# Two Helices on an Arginine-Lined Site: A Worked Example in Binder Design

## The starting design and how it sits

The target is an ESAT-6-like protein from Nocardioides, and the sequence used may be one domain of it.

Target sequence: MIFSGTLALDPAHHAACTDMLRTRLADLELRRRTTGTAVERVLASWHGEAADRFRSRWEDWDRGAALVVEQLAHGIAALDRCRAEAVVADAASGESSTHLLGRLG

The binder is a small protein of 79 residues.

Starting binder sequence: MKKEEEEEEEEEEEIEKELDEIFVEAIIFTFEVVFFGLFTVSDSDDSTPSRIKKKLSKFYRRSKRLVKDIMEVILELKK

Structure prediction before any mutation:
């Protein structure tokens, strides 16, 4: 495999970065679910107007959290697409600068 | 009578403890999500940050409301 030297992207490094982001996002989701368990515990023994307002506010927040996490997951997928496009563009640029055949000189 | 009073105190203490945990977790989650979103936007595309920024802003407002409501409840429990 031939890359333009200093401008070449490292696909393995980029893939490791997006995998790390996905893992981080999964951790955030797990923490959110764990927090939801605590909310259920509180609401099991807490009643009244304030508890009802808190329940409504939590549900709204939790829905918003799910939506943002979904968008971040789409963002990671877009980063993967940009990486793939950059690799193709870099290969094309490397072909212009240094031919795959051009080591013939 | 005494038993009911002790039970009520234990319930309020447990609720306050759980609310403290929820409060902290909501804040941590919000900061991490906002930071994550800013990182992702910076890295991928400078020309289309507005969509994710709007969603992050909306979520941030939801977080402020939740945190405010939890704080109000914690203050009520201290009465």
């Amino acid at each position: 495999m031939i890359f333009s030297g200093t401008l070449a992207l490292d696909p393995a490094h980029h893939a490791a970065c997006t995998d790390m982001l996905r893992t981080r996002l999964a951790d955030l989701e797990l923490r959110r679910r764990t927090t939801g368990t605590a909310v259920e515990r509180v609401l099991a023994s807490w009643h009244g107007e304030a508890a009802d307002r808190f329940r409504s506010r939590w549900e709204d927040w939790d829905r918003g959290a799910a939506l943002v996490v979904e968008q971040l997951a789409h963002g990671i997928a877009a980063l993967d697409r940009c990486r793939a496009e950059a690799v193709v563009a870099d290969a094309a640029s490397g072909e212009s600068s240094t031919h795959l055949l051009g080591r013939l000189g | 009578m005494k038993k009911e009073e002790e039970e009520e105190e234990e319930e309020e203490e447990e609720i306050e403890k759980e609310l403290d945990e929820i409060f902290v977790e909501a804040i941590i989650f919000t900061f991490e999500v906002v930071f994550f979103g800013l990182f992702t936007v910076s890295d991928s595309d400078d020309s289309t940050p507005s969509r994710i920024k709007k969603k992050l802003s909306k979520f941030y407002r939801r977080s402020k409301r939740l945190v405010k409501d939890i704080m109000e409840v914690i203050l009520e429990l201290k009465k």

Every structure and every outcome below was computed, not measured; the comparisons rest on predicted complexes judged at their interfaces.

The binder places two helices, joined by a loop, against a mostly helical site. That site mixes oily and aromatic residues (the target's L21, L28, F54, W58 and W61) with a scattering of arginines. On the binder's first helix, I22 sat among the target's T35, A38, V39, F54 and W58; F29 met L28, R32, W61 and A65; and F36 reached L21, R24, L25, L72 and I76. The same helix carried acidic residues: the binder's E18, E25 and E32 formed salt bridges with target arginines. On the second helix, F59 lay against the target's W61, G64, A65 and V68, R62 paired with D60, L66 sat near F54, R57, W58 and W61, and D69 paired with R57.

In each step, mutations were made to the best design so far, called the template.

## F to L at position 36

F to L at position 36 was predicted to improve binding, and the variant became the template. Position 36 is on the binder's first helix. F36 had touched the target's L21, R24, L25, L72 and I76, whereas L36 kept only R24 and L25. The shorter contact list does not explain the predicted gain. One possible inference is that the smaller side chain, still oily, was easier to accommodate here.

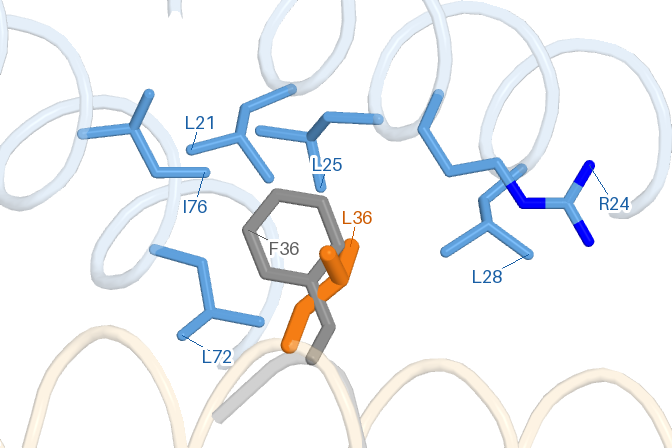
F to L at position 36, with the old side chain in gray, the new one in orange and the target's L21, R24, L25, L28, L72 and I76 in blue. Here and below, any dashes link polar atoms that lie close in one sampled model; the text goes by what most predictions agree on, which may be fewer bonds.

## T to G at position 40 and S to N at position 63

The complex between the target and the variant with T to G at position 40 and S to N at position 63 was predicted to bind far less tightly than the template, which stayed in place. In the template, T40 on the first helix lay against the target's G75, and S63 on the second helix hydrogen-bonded to W61. The variant's placement was too uncertain for its contacts to be read. Glycine makes a helix more flexible, which may have contributed, but the two mutations were not separated.

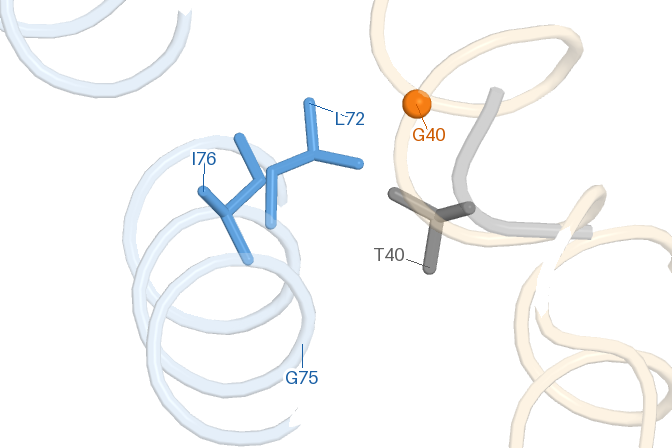
T to G at position 40, with the variant laid onto the earlier design's pose and the target's L72, G75 and I76 shown.

## I to K at position 15 and F to V at position 59

In terms of predicted binding, I to K at position 15 with F to V at position 59 was a large step backward from the template, which was kept. On the first helix, I15 had rested on the target's W46; K15 instead hydrogen-bonded to the backbone of S45. On the second, F59 had covered W61, G64, A65 and V68, while V59 touched Q71 and L72. The binder's R62 also lost its salt bridge and hydrogen bond to D60. A charged side chain replacing an oily one, and a small one replacing an aromatic ring, may both have hurt; this step cannot apportion the blame.

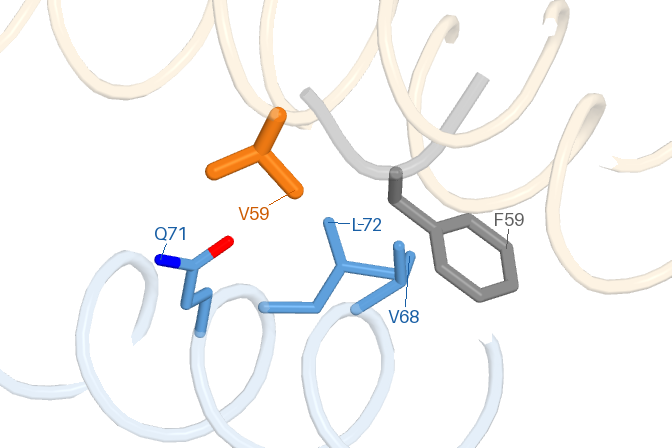
F to V at position 59, with the old binder laid onto the new pose and the target's V68, Q71 and L72 shown.

## L to Y at position 56

In the event of L to Y at position 56, predicted affinity for the target would probably stay put, so the template did not change. Position 56 is on the second helix, where L56 made only marginal contact with the target's V68. Y56 touched V68 and Q71 more fully, and the binder's L36 gained contact with L72. The larger aromatic side chain found more surface, yet the added contact brought no predicted benefit.

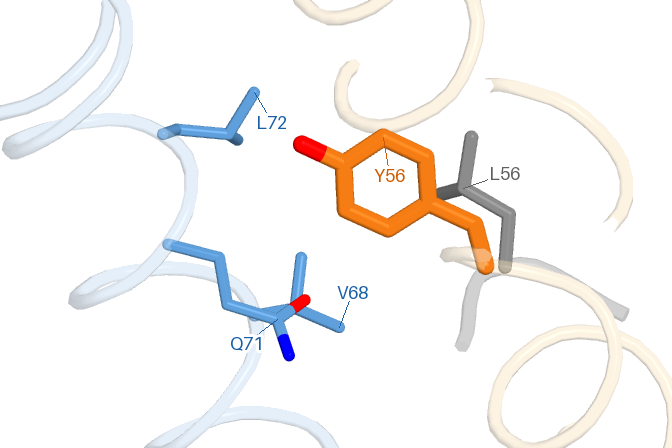
L to Y at position 56, with the target's V68, Q71 and L72 shown.

## E to A at position 32

Assuming the binder acquired E to A at position 32, the complex was predicted to be about as stable as before, and the template was retained. E32, on the first helix, had formed a salt bridge with the target's R24 while resting against L28. A32 has no charge and lost the salt bridge, but kept the contact with L28. The inference is that this single charge pair contributed little to the predicted binding.

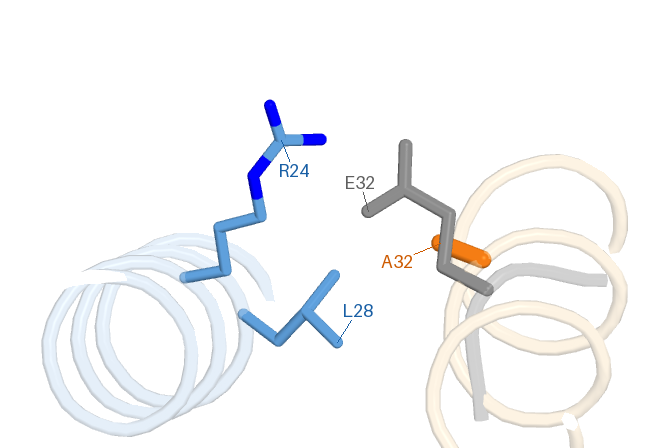
E to A at position 32, with the target's R24 and L28 shown.

## V to W at position 33 and V to I at position 73

V to W at position 33 together with V to I at position 73 was predicted to impair binding severely, and the template stayed as it was. On the first helix, V33 had lain against the target's V68; on the second, V73 had met W46. The new complex was not predicted with enough confidence to read its contacts. Tryptophan is much bulkier than valine and may have been hard to fit at position 33, but the paired change leaves that unproven.

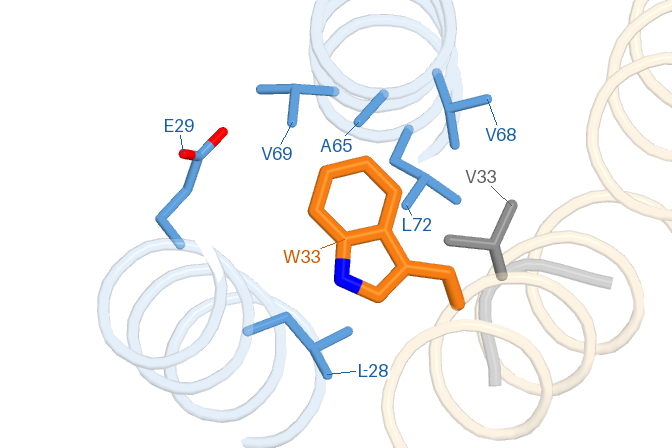
V to W at position 33, with the target's L28, E29, A65, V68, V69 and L72 shown.

## I to V at position 22 and D to E at position 69

The complex between the target and the variant with I to V at position 22 and D to E at position 69 was predicted to bind more tightly than the template, and it became the new template. V22, on the first helix, gave up the target's A38 but kept T35, V39, F54 and W58. On the second helix, D69 had paired with R57; the longer E69 formed its salt bridge with R53 and touched both arginines. The binder's L36 also gained L72. The extra reach of glutamate may have helped, but the credit cannot be divided between the two mutations.

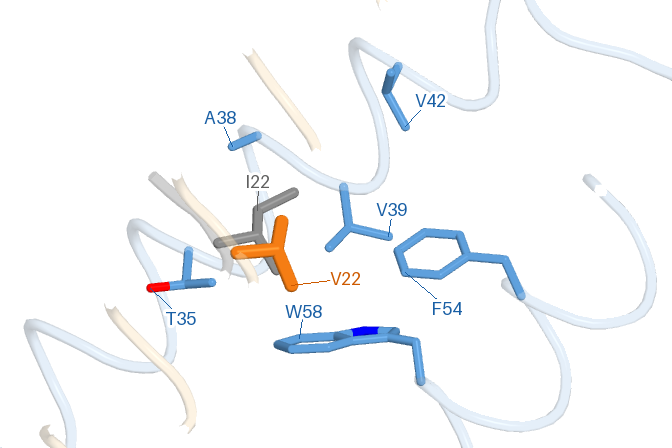
I to V at position 22, with the target's T35, A38, V39, V42, F54 and W58 shown.

## E to L at position 11 and R to M at position 62

In terms of predicted binding, E to L at position 11 with R to M at position 62 was neither a gain nor a loss relative to the template, which was kept. E11, near the start of the first helix, had no steady partner, and L11 only grazed the target's S45. On the second helix, R62 had paired with D60 and also lay close to R63, a like charge. M62 lost the pairing but still covered W61 and G64. Keeping that contact, and shedding the nearby repulsion, may have offset the lost salt bridge.

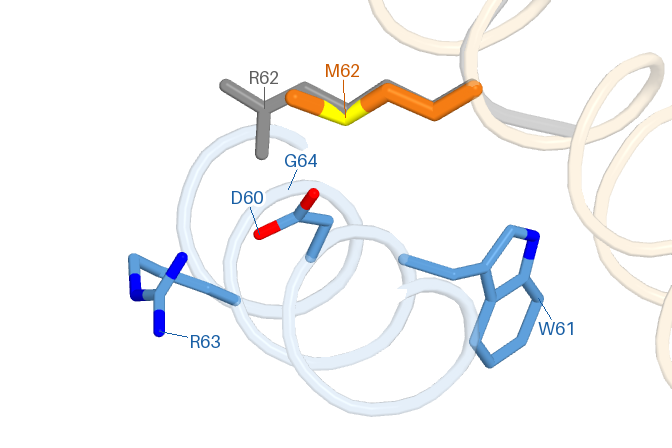
R to M at position 62, with the target's D60, W61, R63 and G64 shown.

## A to T at position 26 and F to L at position 59

In the event of A to T at position 26 and F to L at position 59, predicted affinity for the target would probably decrease sharply; the template stayed. The binder's whole placement shifted. A26, on the first helix, had rested on the target's W61, which T26 scarcely reached. On the second helix, F59 had covered W61, G64, A65 and V68, but L59 held no steady contact. R62 lost its salt bridge with D60. The loss of the aromatic ring may have loosened this region, though this pair alone cannot show which mutation mattered.

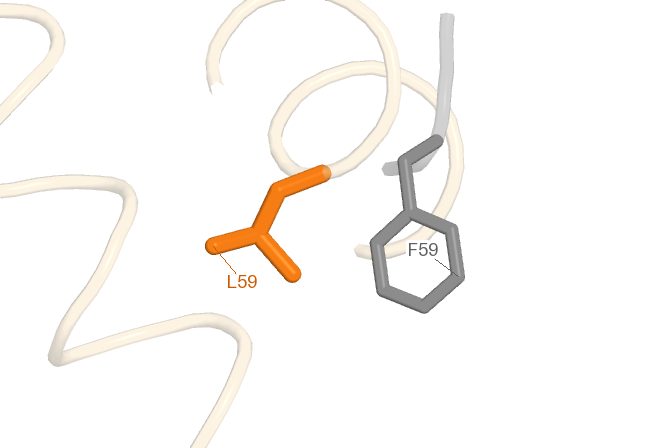
F to L at position 59, with the old binder laid onto the new pose and no target residue close enough to be drawn.

## F to L at position 59

Assuming the binder acquired F to L at position 59 alone, the complex was predicted to be much less stable, and the template was retained. This step isolated one half of the previous pair. L59 touched the same target residues as F59 had: W61, G64, A65 and V68. The contact list therefore does not explain the predicted loss. A reasonable inference is that leucine, smaller and not aromatic, filled the spot less well.

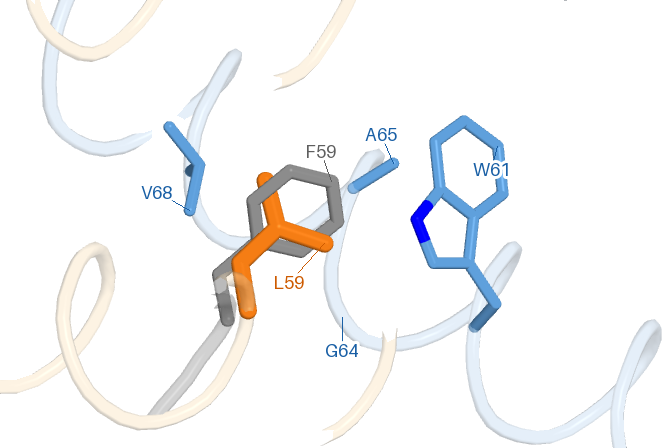
F to L at position 59, with the target's W61, G64, A65 and V68 shown.

## K to A at position 55

K to A at position 55 was predicted to make no real difference to binding, and the template did not change. K55, on the second helix, had lain against the target's Q71; the much shorter A55 touched V68 instead. Elsewhere, the binder's R51 gained a hydrogen bond to Q71, while F39 lost its contact with L21. The long, charged lysine seems to have been dispensable here.

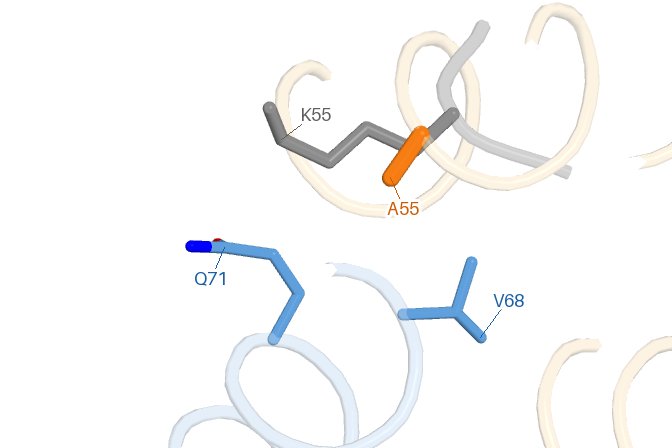
K to A at position 55, with the target's V68 and Q71 shown.

## F to L at position 59 and R to K at position 65

The complex between the target and the variant with F to L at position 59 and R to K at position 65 was predicted to bind far less tightly than the template, which remained. Both positions are on the second helix. L59 again touched W61, G64, A65 and V68, and K65, like R65, lay against the target's R57 despite the like charge. The binder's L36 lost R24. Since F to L at position 59 had produced a large predicted loss alone, it may account for this one too; the effect of lysine remains unknown.

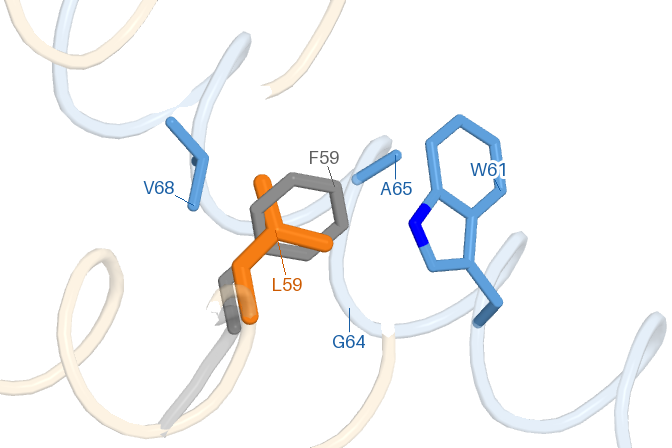
F to L at position 59, with the target's W61, G64, A65 and V68 shown.

## R to L at position 65

In terms of predicted binding, R to L at position 65 was neither a gain nor a loss relative to the template, which was kept. R65, on the second helix, had rested against the target's R57, a residue of the same charge. L65 kept the contact and removed the repulsion. That relief might have been expected to help, but no benefit was predicted.

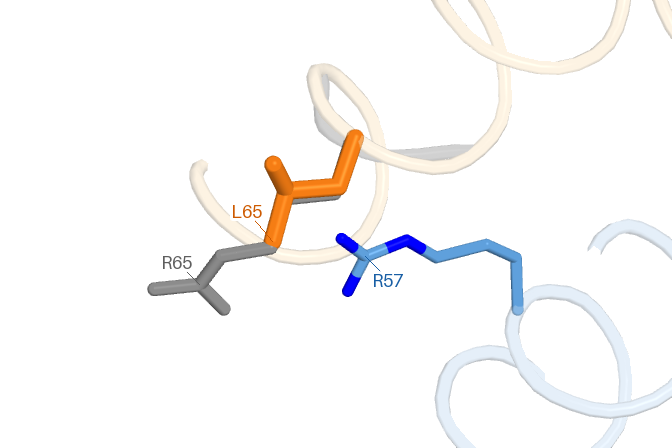
R to L at position 65, with the target's R57 shown.

## T to V at position 40 and R to L at position 65

In the event of T to V at position 40 and R to L at position 65, predicted affinity for the target would probably stay put, and the template stood. T40, on the first helix, had made slight contact with the target's L72, I76 and L79; V40 sat against G75. L65 again kept R57. Valine is oilier than threonine, but that brought no visible advantage in the prediction.

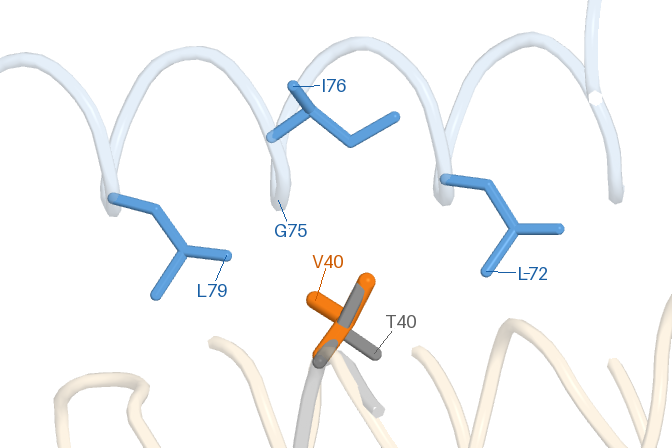
T to V at position 40, with the target's L72, G75, I76 and L79 shown.

## E to D at position 32 and V to A at position 33

Assuming the binder acquired E to D at position 32 and V to A at position 33, the complex was predicted to be about as stable as before, so the template was retained. Both positions are on the first helix. D32, one carbon shorter than E32, lost the salt bridge with the target's R24 but kept L28. A33 made only faint contact with L28, V68 and L72, where V33 had sat firmly on the last two. The binder's F29 gained R31, which may have compensated in part.

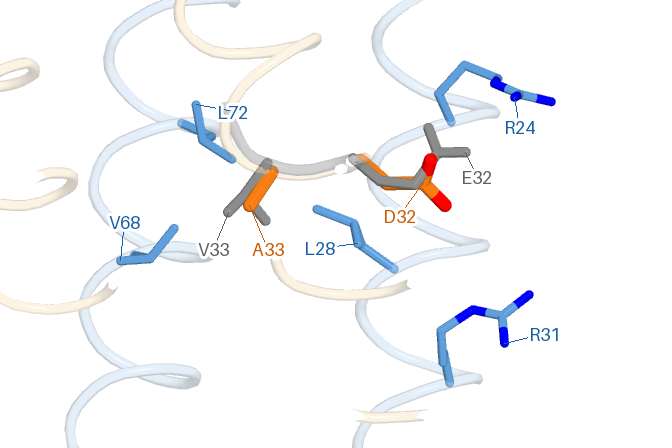
E to D at position 32 and V to A at position 33, with the target's R24, L28, R31, V68 and L72 shown.

## I to W at position 28

I to W at position 28 was predicted to leave binding about the same, and the template did not change. I28, on the first helix, had lain against the target's R31. The larger W28 kept R31 and added L28. Elsewhere, the binder's V33 also gained L28, and E76 formed a salt bridge with R53. The contacts do not explain why these additions brought no predicted gain.

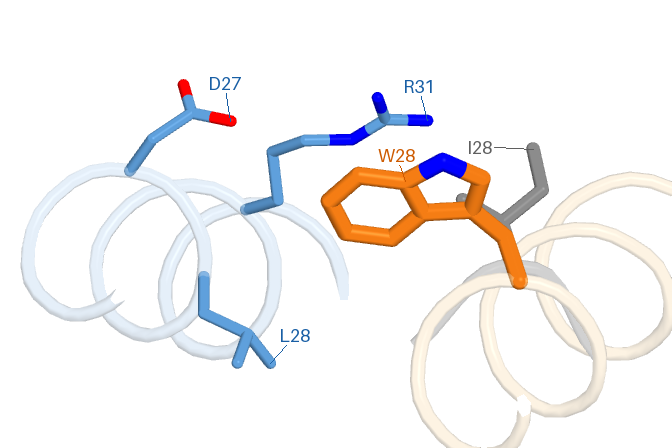
I to W at position 28, with the target's D27, L28 and R31 shown.

## E to N at position 25

The complex between the target and the variant with E to N at position 25 was predicted to bind about as tightly as the template, which was kept. E25, on the first helix, had formed a salt bridge with the target's R31 and touched T35. N25 is uncharged but polar, and it hydrogen-bonded to both. The binder's E32 lost its salt bridge with R24. The new hydrogen bonds may have made up for the lost charge pairing.

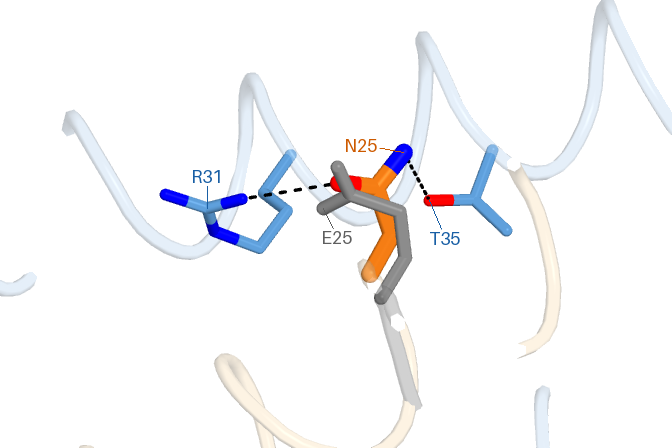
E to N at position 25, with the target's R31 and T35 shown.

## F to L at position 29

In terms of predicted binding, F to L at position 29 was a large step backward from the template, which stayed in place. F29, on the first helix, had met the target's L28, R32, W61 and A65. L29 lost A65 and gained R31. Nearby, the binder's V22 lost W58, A26 lost W61 and E32 lost its salt bridge with R24. Leucine is oily but smaller and not aromatic, so it may have filled this spot less well.

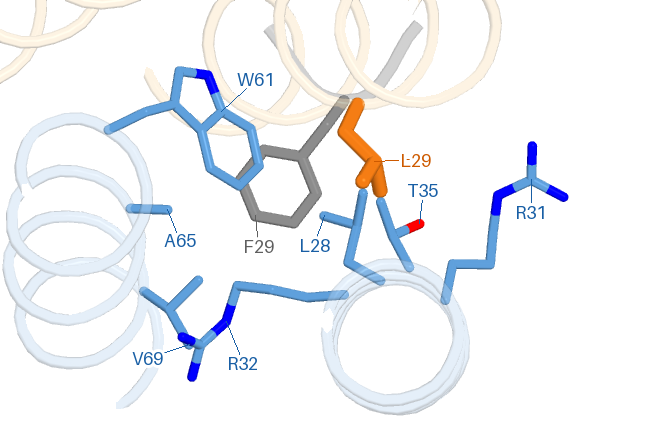
F to L at position 29, with the target's L28, R31, R32, T35, W61, A65 and V69 shown.

## E to Q at position 18 and L to F at position 56

In the event of E to Q at position 18 and L to F at position 56, predicted affinity for the target would probably stay put, and the template was retained. On the first helix, Q18 lost the salt bridge with the target's R41 but still touched V42. On the second, F56 rested on V68, Q71 and L72, where L56 had barely met V68. The added aromatic contact may have balanced the lost charge pair, though the two were not tested apart.

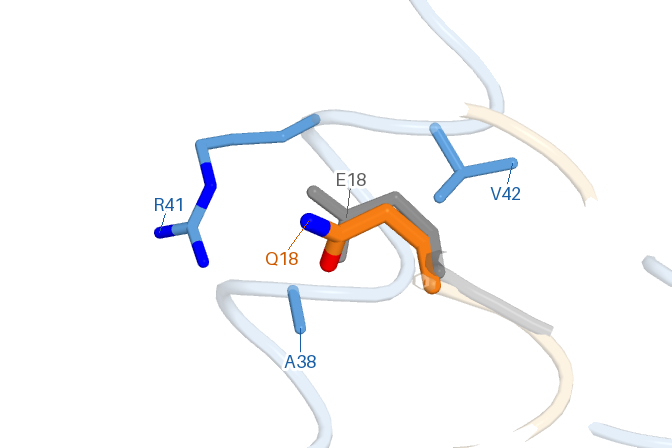
E to Q at position 18, with the target's A38, R41 and V42 shown.

## The final design

The best design overall was the template set by I to V at position 22 and D to E at position 69, which also carried F to L at position 36. It was predicted to bind better than the starting design.

Final binder sequence: MKKEEEEEEEEEEEIEKELDEVFVEAIIFTFEVVFLGLFTVSDSDDSTPSRIKKKLSKFYRRSKRLVKEIMEVILELKK

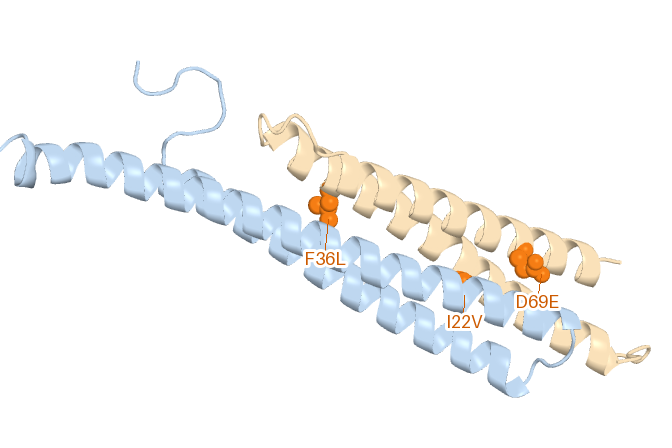
The whole final complex, with the target in pale blue, the binder in pale orange and the side chains that differ from the start as orange spheres.

## What this target wants from a binder

The predictions favor aromatic rings at two binder positions. F59, over the target's W61, G64, A65 and V68, gave a large predicted loss when changed to leucine alone, and every variant that replaced it was predicted to fare far worse. F29, beside L28, R32, W61 and A65, also gave a large predicted loss as leucine. Both are best left as phenylalanine.

The preference is local. At position 36, near R24, L25 and L72, leucine was favored over phenylalanine. Valine at 22 and glutamate at 69 were favored as a pair, so neither has earned separate credit.

The arginines invite acidic partners, but none of the salt bridges tested proved essential in the predictions. Position 32 tolerated alanine, and position 25 tolerated asparagine. Glutamine at 18, aspartate at 32 and methionine at 62 were tolerated too, each alongside another mutation. Positions 28, 55, 56 and 65 were also forgiving, and extra contact at 28 or 56 brought no predicted gain.

The predictions advise caution with lysine at 15, glycine at 40, asparagine at 63, tryptophan at 33, isoleucine at 73 and threonine at 26. Each appeared only in a pair that was predicted to fare far worse, so its own share is unknown; threonine's partner, leucine at 59, was damaging by itself in the predictions. The reading they favor is to protect the two phenylalanines first, keep leucine at 36, and treat the charged positions tested as adjustable.